Engineer: The target is large ribosomal subunit protein uL14: MGTRRKLGRKRIVKPRTSYGVSNGSRLFITDNSGAKIAKIINVDHTKTRQRRLPKATVGDVVTVTIKKGKPELRGNILKAVVVRQRRIFRRIDGTRLCFEDNAGVIITPEGDPKGTEIRGPIAREAAEMFPRLASISSLIV

The starting nanobody, numbered sequentially like the target, is: QLQLVESGGGLVQAGGSMRLSCAASRNDRNYQFGWHRQAPGKQRELVAKIWEGVIIQADSVKGRFTISRDNTKNTVYLQMNSLKVEDTAVYYCAAFDLNTFDQYWGQGTQVTVSS

Backbone model:
Amino acid sequence: MGTRRKLGRKRIVKPRTSYGVSNGSRLFITDNSGAKIAKIINVDHTKTRQRRLPKATVGDVVTVTIKKGKPELRGNILKAVVVRQRRIFRRIDGTRLCFEDNAGVIITPEGDPKGTEIRGPIAREAAEMFPRLASISSLIV
Amino acid sequence: QLQLVESGGGLVQAGGSMRLSCAASRNDRNYQFGWHRQAPGKQRELVAKIWEGVIIQADSVKGRFTISRDNTKNTVYLQMNSLKVEDTAVYYCAAFDLNTFDQYWGQGTQVTVSS
Repeated sequence: MGTRRKLGRKRIVKPRTSYGVSNGSRLFITDNSGAKIAKIINVDHTKTRQRRLPKATVGDVVTVTIKKGKPELRGNILKAVVVRQRRIFRRIDGTRLCFEDNAGVIITPEGDPKGTEIRGPIAREAAEMFPRLASISSLIV
Repeated sequence: QLQLVESGGGLVQAGGSMRLSCAASRNDRNYQFGWHRQAPGKQRELVAKIWEGVIIQADSVKGRFTISRDNTKNTVYLQMNSLKVEDTAVYYCAAFDLNTFDQYWGQGTQVTVSS
């Protein structure tokens, strides 16, 4: 007599952790710095004792190696800000969202964007952490 | 202007060890240091890079070569162990300026591994 009540519906999937990328993850570089594809080799956590946490989310700084891009950049170690992630993340107002890809923007060690233009959307979290990214962005979500 | 001076190269028997040093003339910029090598008739290839404790090595030297940096002396080292004849090359110290994306090279030091 028992029947499933959720006909045509899956169980509600609880939000995953906000961390959508980790060491080994690839980032599309969505600026005009000359880099195109980067691989995360370290996650930079500067606020807490979580410096060794190997996971990152939008607004976090990561250390990457450049896999595709201008010849002078390939193989170099650079810093990037995660500006988009595929994995769902939650905001304080309860909103849940994700992006179609994992993307980053190249920054200098001082935190300034290396490029002059960001194409495509960036997460609000990244724009809030890095105001200079906001100033060169066309769309903040 | 950044200058890089390599030292420590020379002749060594196969199976031996050697330590290369690279002294940098400035430390007022955030430089990423590394070692490259060029064997006769081959293209220059990356050996190892180091920045903020993060290390990248070529697969051909993993377990045998170790890059390190002494921040107090502005010196980068390449410890080379278990040397093979195929490690014979000119070794170049390199620095990449993370703010300008400029690449700097030393003059190179010859490493010759005899059988």

Analyst: All structures and outcomes here are computed, and none is measured.

Engineer: The first trial makes V54L in CDR2 and F101Y in CDR3. Val54 grazes target Ile41 and Ile77, while Phe101 rests against target Leu73, Leu78 and Lys114. What happens?

Analyst: The score is about level, so the start remains the working design. Leu54 reaches target Asn42 and Thr63, while Tyr101 loses target Leu78. The effects may cancel, or both may be small.

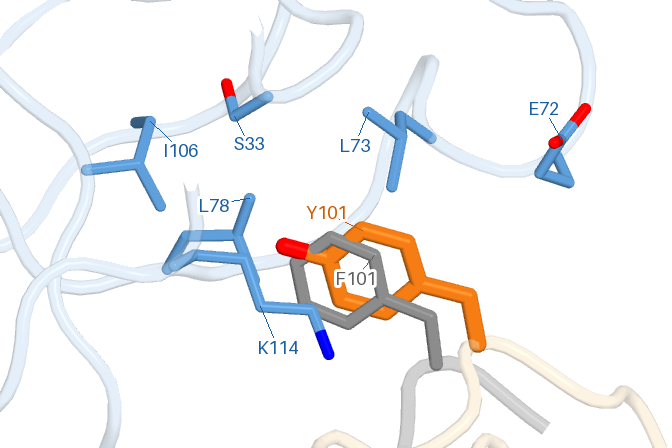
F101Y, old side chain gray and new orange, with target residues including Leu73, Leu78 and Lys114 in blue. In every panel, a dashed line is a polar contact in that particular model; the text counts only contacts that most of the models share.

Engineer: What about N30Y, K49H and F96Y, one in each CDR? Asn30 touches target Pro109, Lys49 hydrogen-bonds to target Asn76, and Phe96 lies against target Leu73 and Asn76.

Analyst: They are expected to hurt. Tyr30 and His49 make hydrogen bonds to target Glu110 and the Gly75 backbone, respectively. However, binder positions 96 and 101 both leave target Leu73, and binder Asn99 loses its backbone hydrogen bond to target Lys114. Those losses may outweigh the gains.

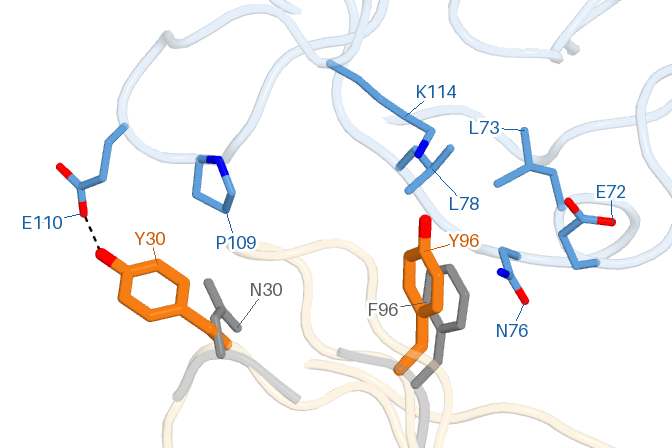
F96Y and N30Y with target Leu73, Leu78, Pro109 and Glu110.

Engineer: Next are W51R, I56K and F101I. In CDR2, Trp51 covers target Ile77, Lys79 and Pro109, and Ile56 meets target Ile41, Thr65 and Ile77.

Analyst: This variant is far inferior by the score, with no reliable placement on the target. Putting two positive charges against a largely nonpolar surface is a plausible cause.

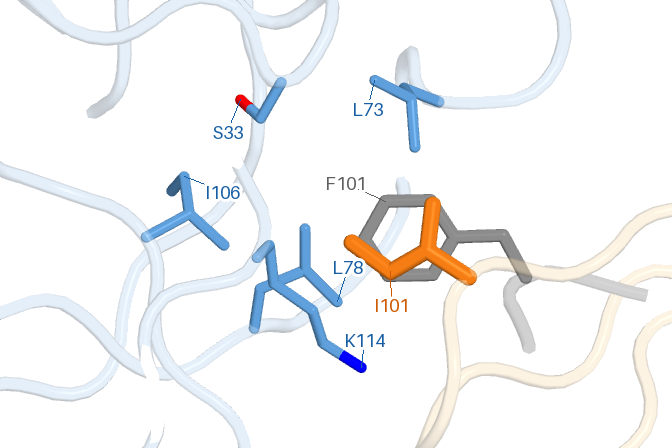
F101I with target Leu73, Leu78 and Lys114.

Engineer: Suppose W51Q replaces that tryptophan, while L98W enlarges a CDR3 leucine touching target Pro109?

Analyst: The pair is expected to hurt badly, and the binding geometry becomes uncertain. Glutamine may cover target Ile77 poorly, or Trp98 may be too bulky.

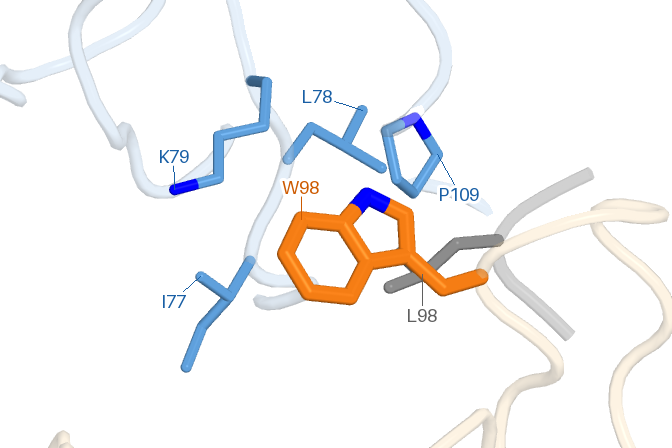
L98W with target Ile77, Leu78, Lys79 and Pro109.

Engineer: How about I56L, F96R and T100A? The first two alter contacts around target Ile77 and Leu73, while CDR3's Thr100 only brushes target Lys114.

Analyst: By the score it is far inferior, and no dependable complex emerges. Charged arginine beside target Leu73 is a suspect, though the trial does not isolate it.

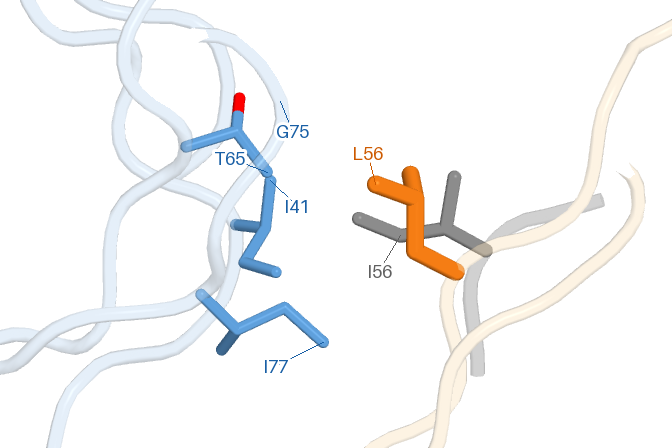
I56L with target Ile41, Thr65 and Ile77.

Engineer: K49E and F96L change two residues that both contact target Asn76. What follows?

Analyst: They are expected to hurt greatly. The model cannot place this binder with confidence. Glutamate cannot donate lysine's hydrogen bond, and leucine offers less surface than phenylalanine, so either could contribute.

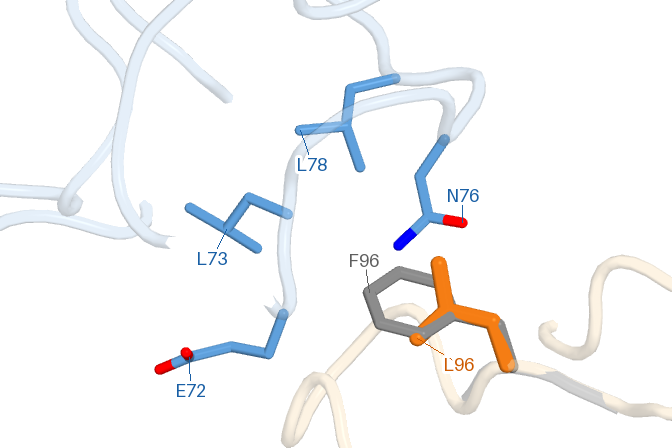
F96L, laid onto the working design's pose, with target Leu73, Asn76 and Leu78.

Engineer: And F96L with F101Y, changing both rings that touch target Leu73?

Analyst: That is inferior by the score. Tyr101 keeps the old ring's partners, but Leu96 holds only target Asn76, and binder Asn99 loses its bond to target Lys114. Since F101Y appears in the level first trial, the smaller residue at 96 is the likelier cause.

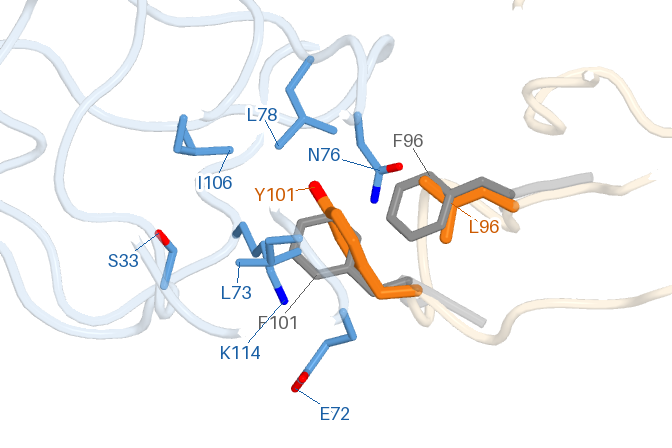
F101Y and F96L with target Leu73, Asn76, Leu78 and Lys114.

Engineer: Consider Q32M and F101D. In CDR1, Gln32 touches target Ile77 and hydrogen-bonds to its backbone, while Phe101 sits on target Leu73 and Leu78.

Analyst: The result is far inferior by the score and lacks a trustworthy pose. Aspartate is costly to bury against leucines, which may explain it, although methionine could also contribute.

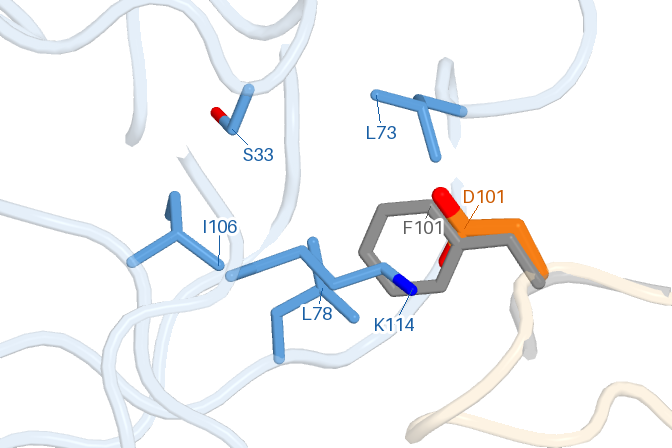
F101D, laid onto the working design's pose, with target Leu73, Leu78 and Lys114.

Engineer: What do K49H, F96K and F101Y do? The old residues share the area around target Asn76 and Leu73.

Analyst: They are expected to hurt severely, leaving no clear binding arrangement. Lys96 probably suits the nonpolar patch poorly, but His49 may share the blame.

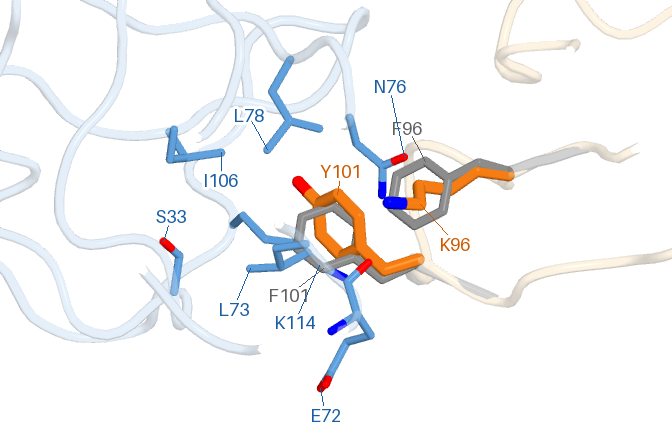
F101Y and F96K, laid onto the working design's pose, with target Leu73, Asn76 and Leu78.

Engineer: In CDR1, N30R and Q32S replace the residues touching target Pro109 and Ile77. How do they fare?

Analyst: The pair is superior by the score and gives the new working design. Arg30 only skims target Pro109, and Ser32 has no lasting contact. Elsewhere, binder Phe96 gains target Leu78, and binder Val54 gains target Asn42 and Thr63. A smaller residue at 32 may let the other loops settle closer.

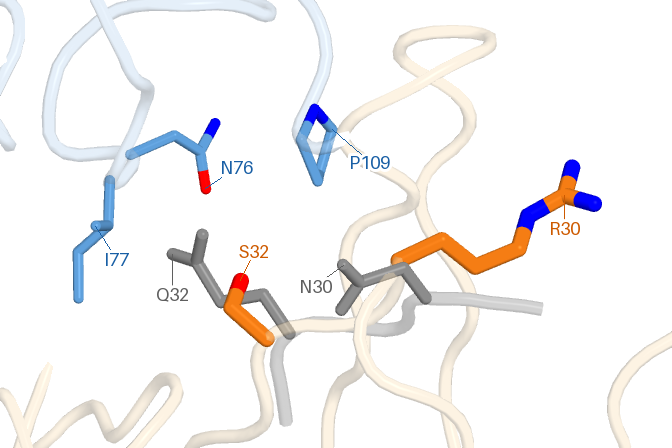
Q32S and N30R with target Asn76, Ile77 and Pro109.

Engineer: Now take R29W, F101Y and Q103H. CDR1's Arg29 hydrogen-bonds to the backbone of target Pro109, Phe101 lies on the target's leucine pair, and CDR3's Gln103 grazes target Asn76.

Analyst: This set is expected to hurt a great deal. Trp29 meets target Pro109 and Glu110, and His103 meets target Glu72. But the arginine's hydrogen bond disappears, Tyr101 loses target Leu78, and binder Phe96 loses target Leu73. Contacts at the edge seem a poor exchange for these.

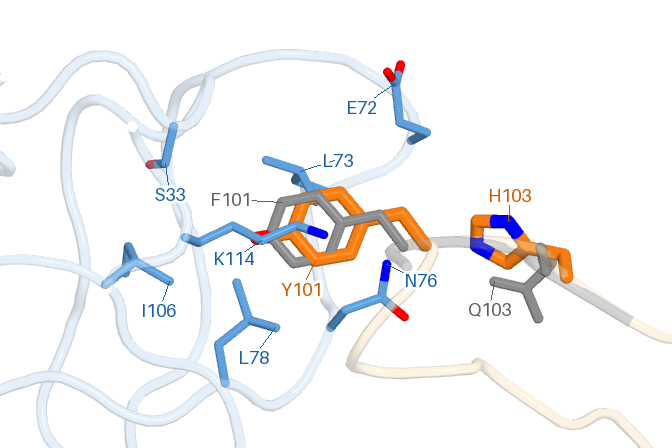
F101Y and Q103H with target Glu72, Leu73, Asn76 and Leu78.

Engineer: What of R30N, W51Y and I56L? Arg30 skims target Pro109, Trp51 covers target Ile77, Lys79 and Pro109, and Ile56 touches target Ile41, Thr65 and Ile77.

Analyst: Together they are expected to help, and all enter the working design. Tyr51 keeps target Ile77 and Lys79, Leu56 keeps target Ile41 and Ile77, and Asn30 makes little contact. Binder Glu52 gains a salt bridge with target Lys79, perhaps because the smaller neighbouring ring leaves room.

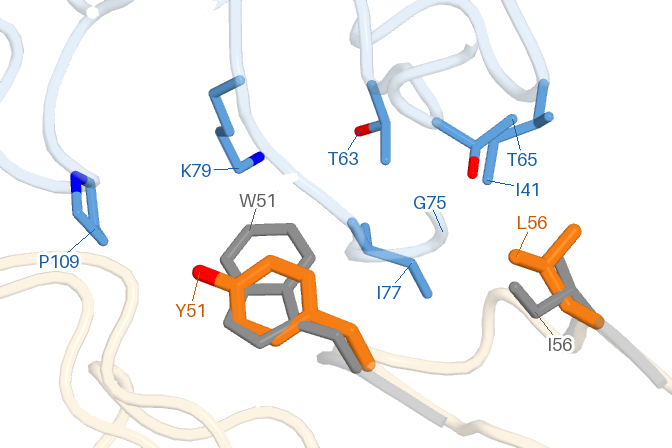
W51Y and I56L with target Ile41, Thr65, Ile77 and Lys79.

Engineer: D97N and Q103S both lie in CDR3. Asp97 has no stable target contact, and Gln103 just brushes target Asn76. What is predicted?

Analyst: The variant is superior by the score and becomes the working design. Neither new residue holds the target. Binder Leu98 gains target Ile77, while binder Leu56 and Asn99 lose some packing. The contacts do not clearly explain the improvement.

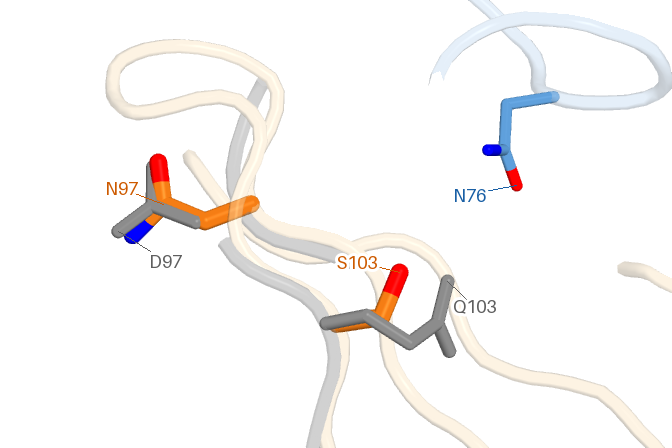
Q103S and D97N with target Asn76.

Engineer: L98F and F101L swap two side chains. Leu98 now touches target Ile77, Leu78 and Pro109, and Phe101 touches target Leu73, Leu78 and Lys114.

Analyst: The swap is far inferior by the score. Phe98 reaches target Ile107 and Thr108 but leaves Ile77. Leu101 loses target Leu78, and binder Phe96 loses both target leucines. Where each ring sits apparently matters more than overall hydrophobicity.

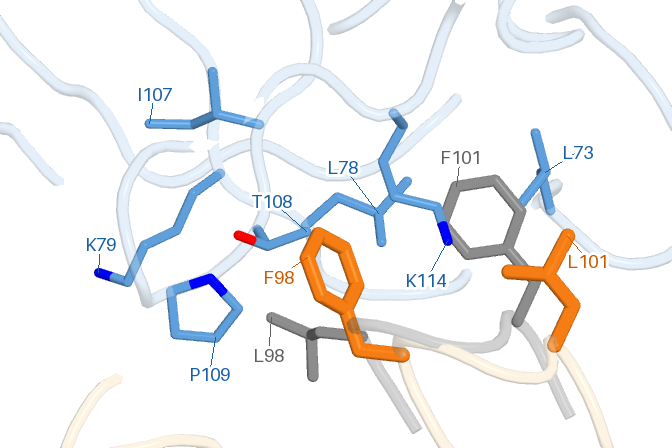
L98F and F101L with target Leu73, Leu78, Ile107, Thr108 and Pro109.

Engineer: And R29S with F96H? Arg29 bonds to target Pro109, though near the like charge of target Lys79. Phe96 spans target Leu73, Asn76 and Leu78.

Analyst: These changes are expected to hurt substantially. Ser29 makes no steady contact, and His96 hydrogen-bonds to target Asn76 but leaves both leucines. Binder Leu98 and Asn99 also lose contacts. The new polar bond probably cannot repay the lost packing.

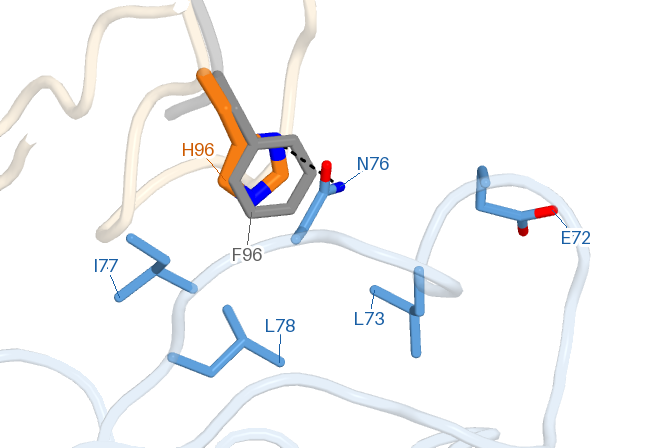
F96H with target Leu73, Asn76 and Leu78.

Engineer: How about F96T and L98V, at two positions that share target Leu78?

Analyst: By the score the pair is far inferior, with no convincing pose. These short, branched side chains may fail to reach the nonpolar surface.

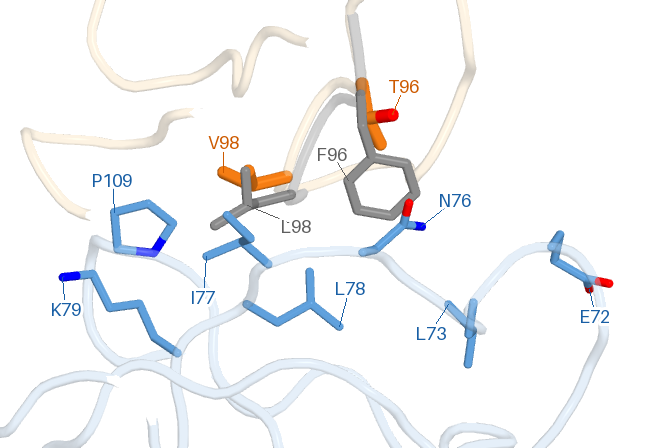
L98V and F96T with target Leu73, Ile77, Leu78 and Pro109.

Engineer: Which design is best overall?

Analyst: The working design carrying Q32S, W51Y, I56L, D97N and Q103S, with position 30 back to asparagine. It is far superior to the start by the score, and its interface is predicted confidently: QLQLVESGGGLVQAGGSMRLSCAASRNDRNYSFGWHRQAPGKQRELVAKIYEGVILQADSVKGRFTISRDNTKNTVYLQMNSLKVEDTAVYYCAAFNLNTFDSYWGQGTQVTVSS

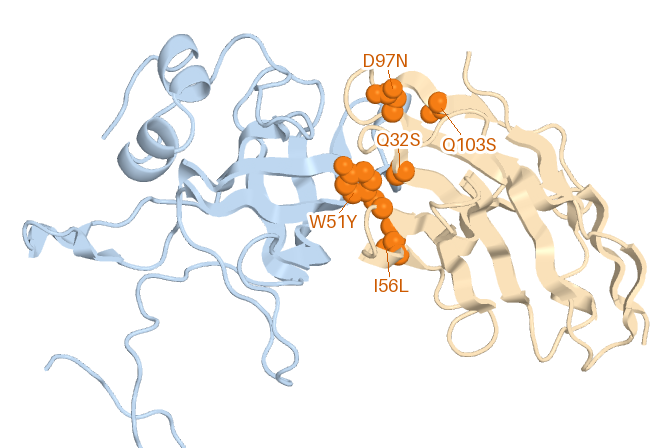
The final complex, target pale blue and binder pale orange, with side chains that differ from the start as orange spheres.

Engineer: What does this target want from a binder?

Analyst: The predictions favor a hydrophobic CDR3, with Phe96 and Phe101 over target Leu73 and Leu78, and Leu98 against target Ile77, Leu78 and Pro109. In CDR2 they favor an aromatic residue at 51, beside Glu52 paired with target Lys79. Hydrogen bonds surround this core, from binder Lys49 to target Gly75 and Asn76, binder Arg29 to target Pro109, and binder Asn99 to target Lys114. Small serines fit at binder positions 32 and 103.

Because the changes come in groups, individual preferences are inferences. Still, every variant replacing binder Phe96 is inferior, and tyrosine at 101 appears in a level result at best. The predictions argue against charges in the hydrophobic core, shrinking either phenylalanine, or trading central packing for contacts at the rim.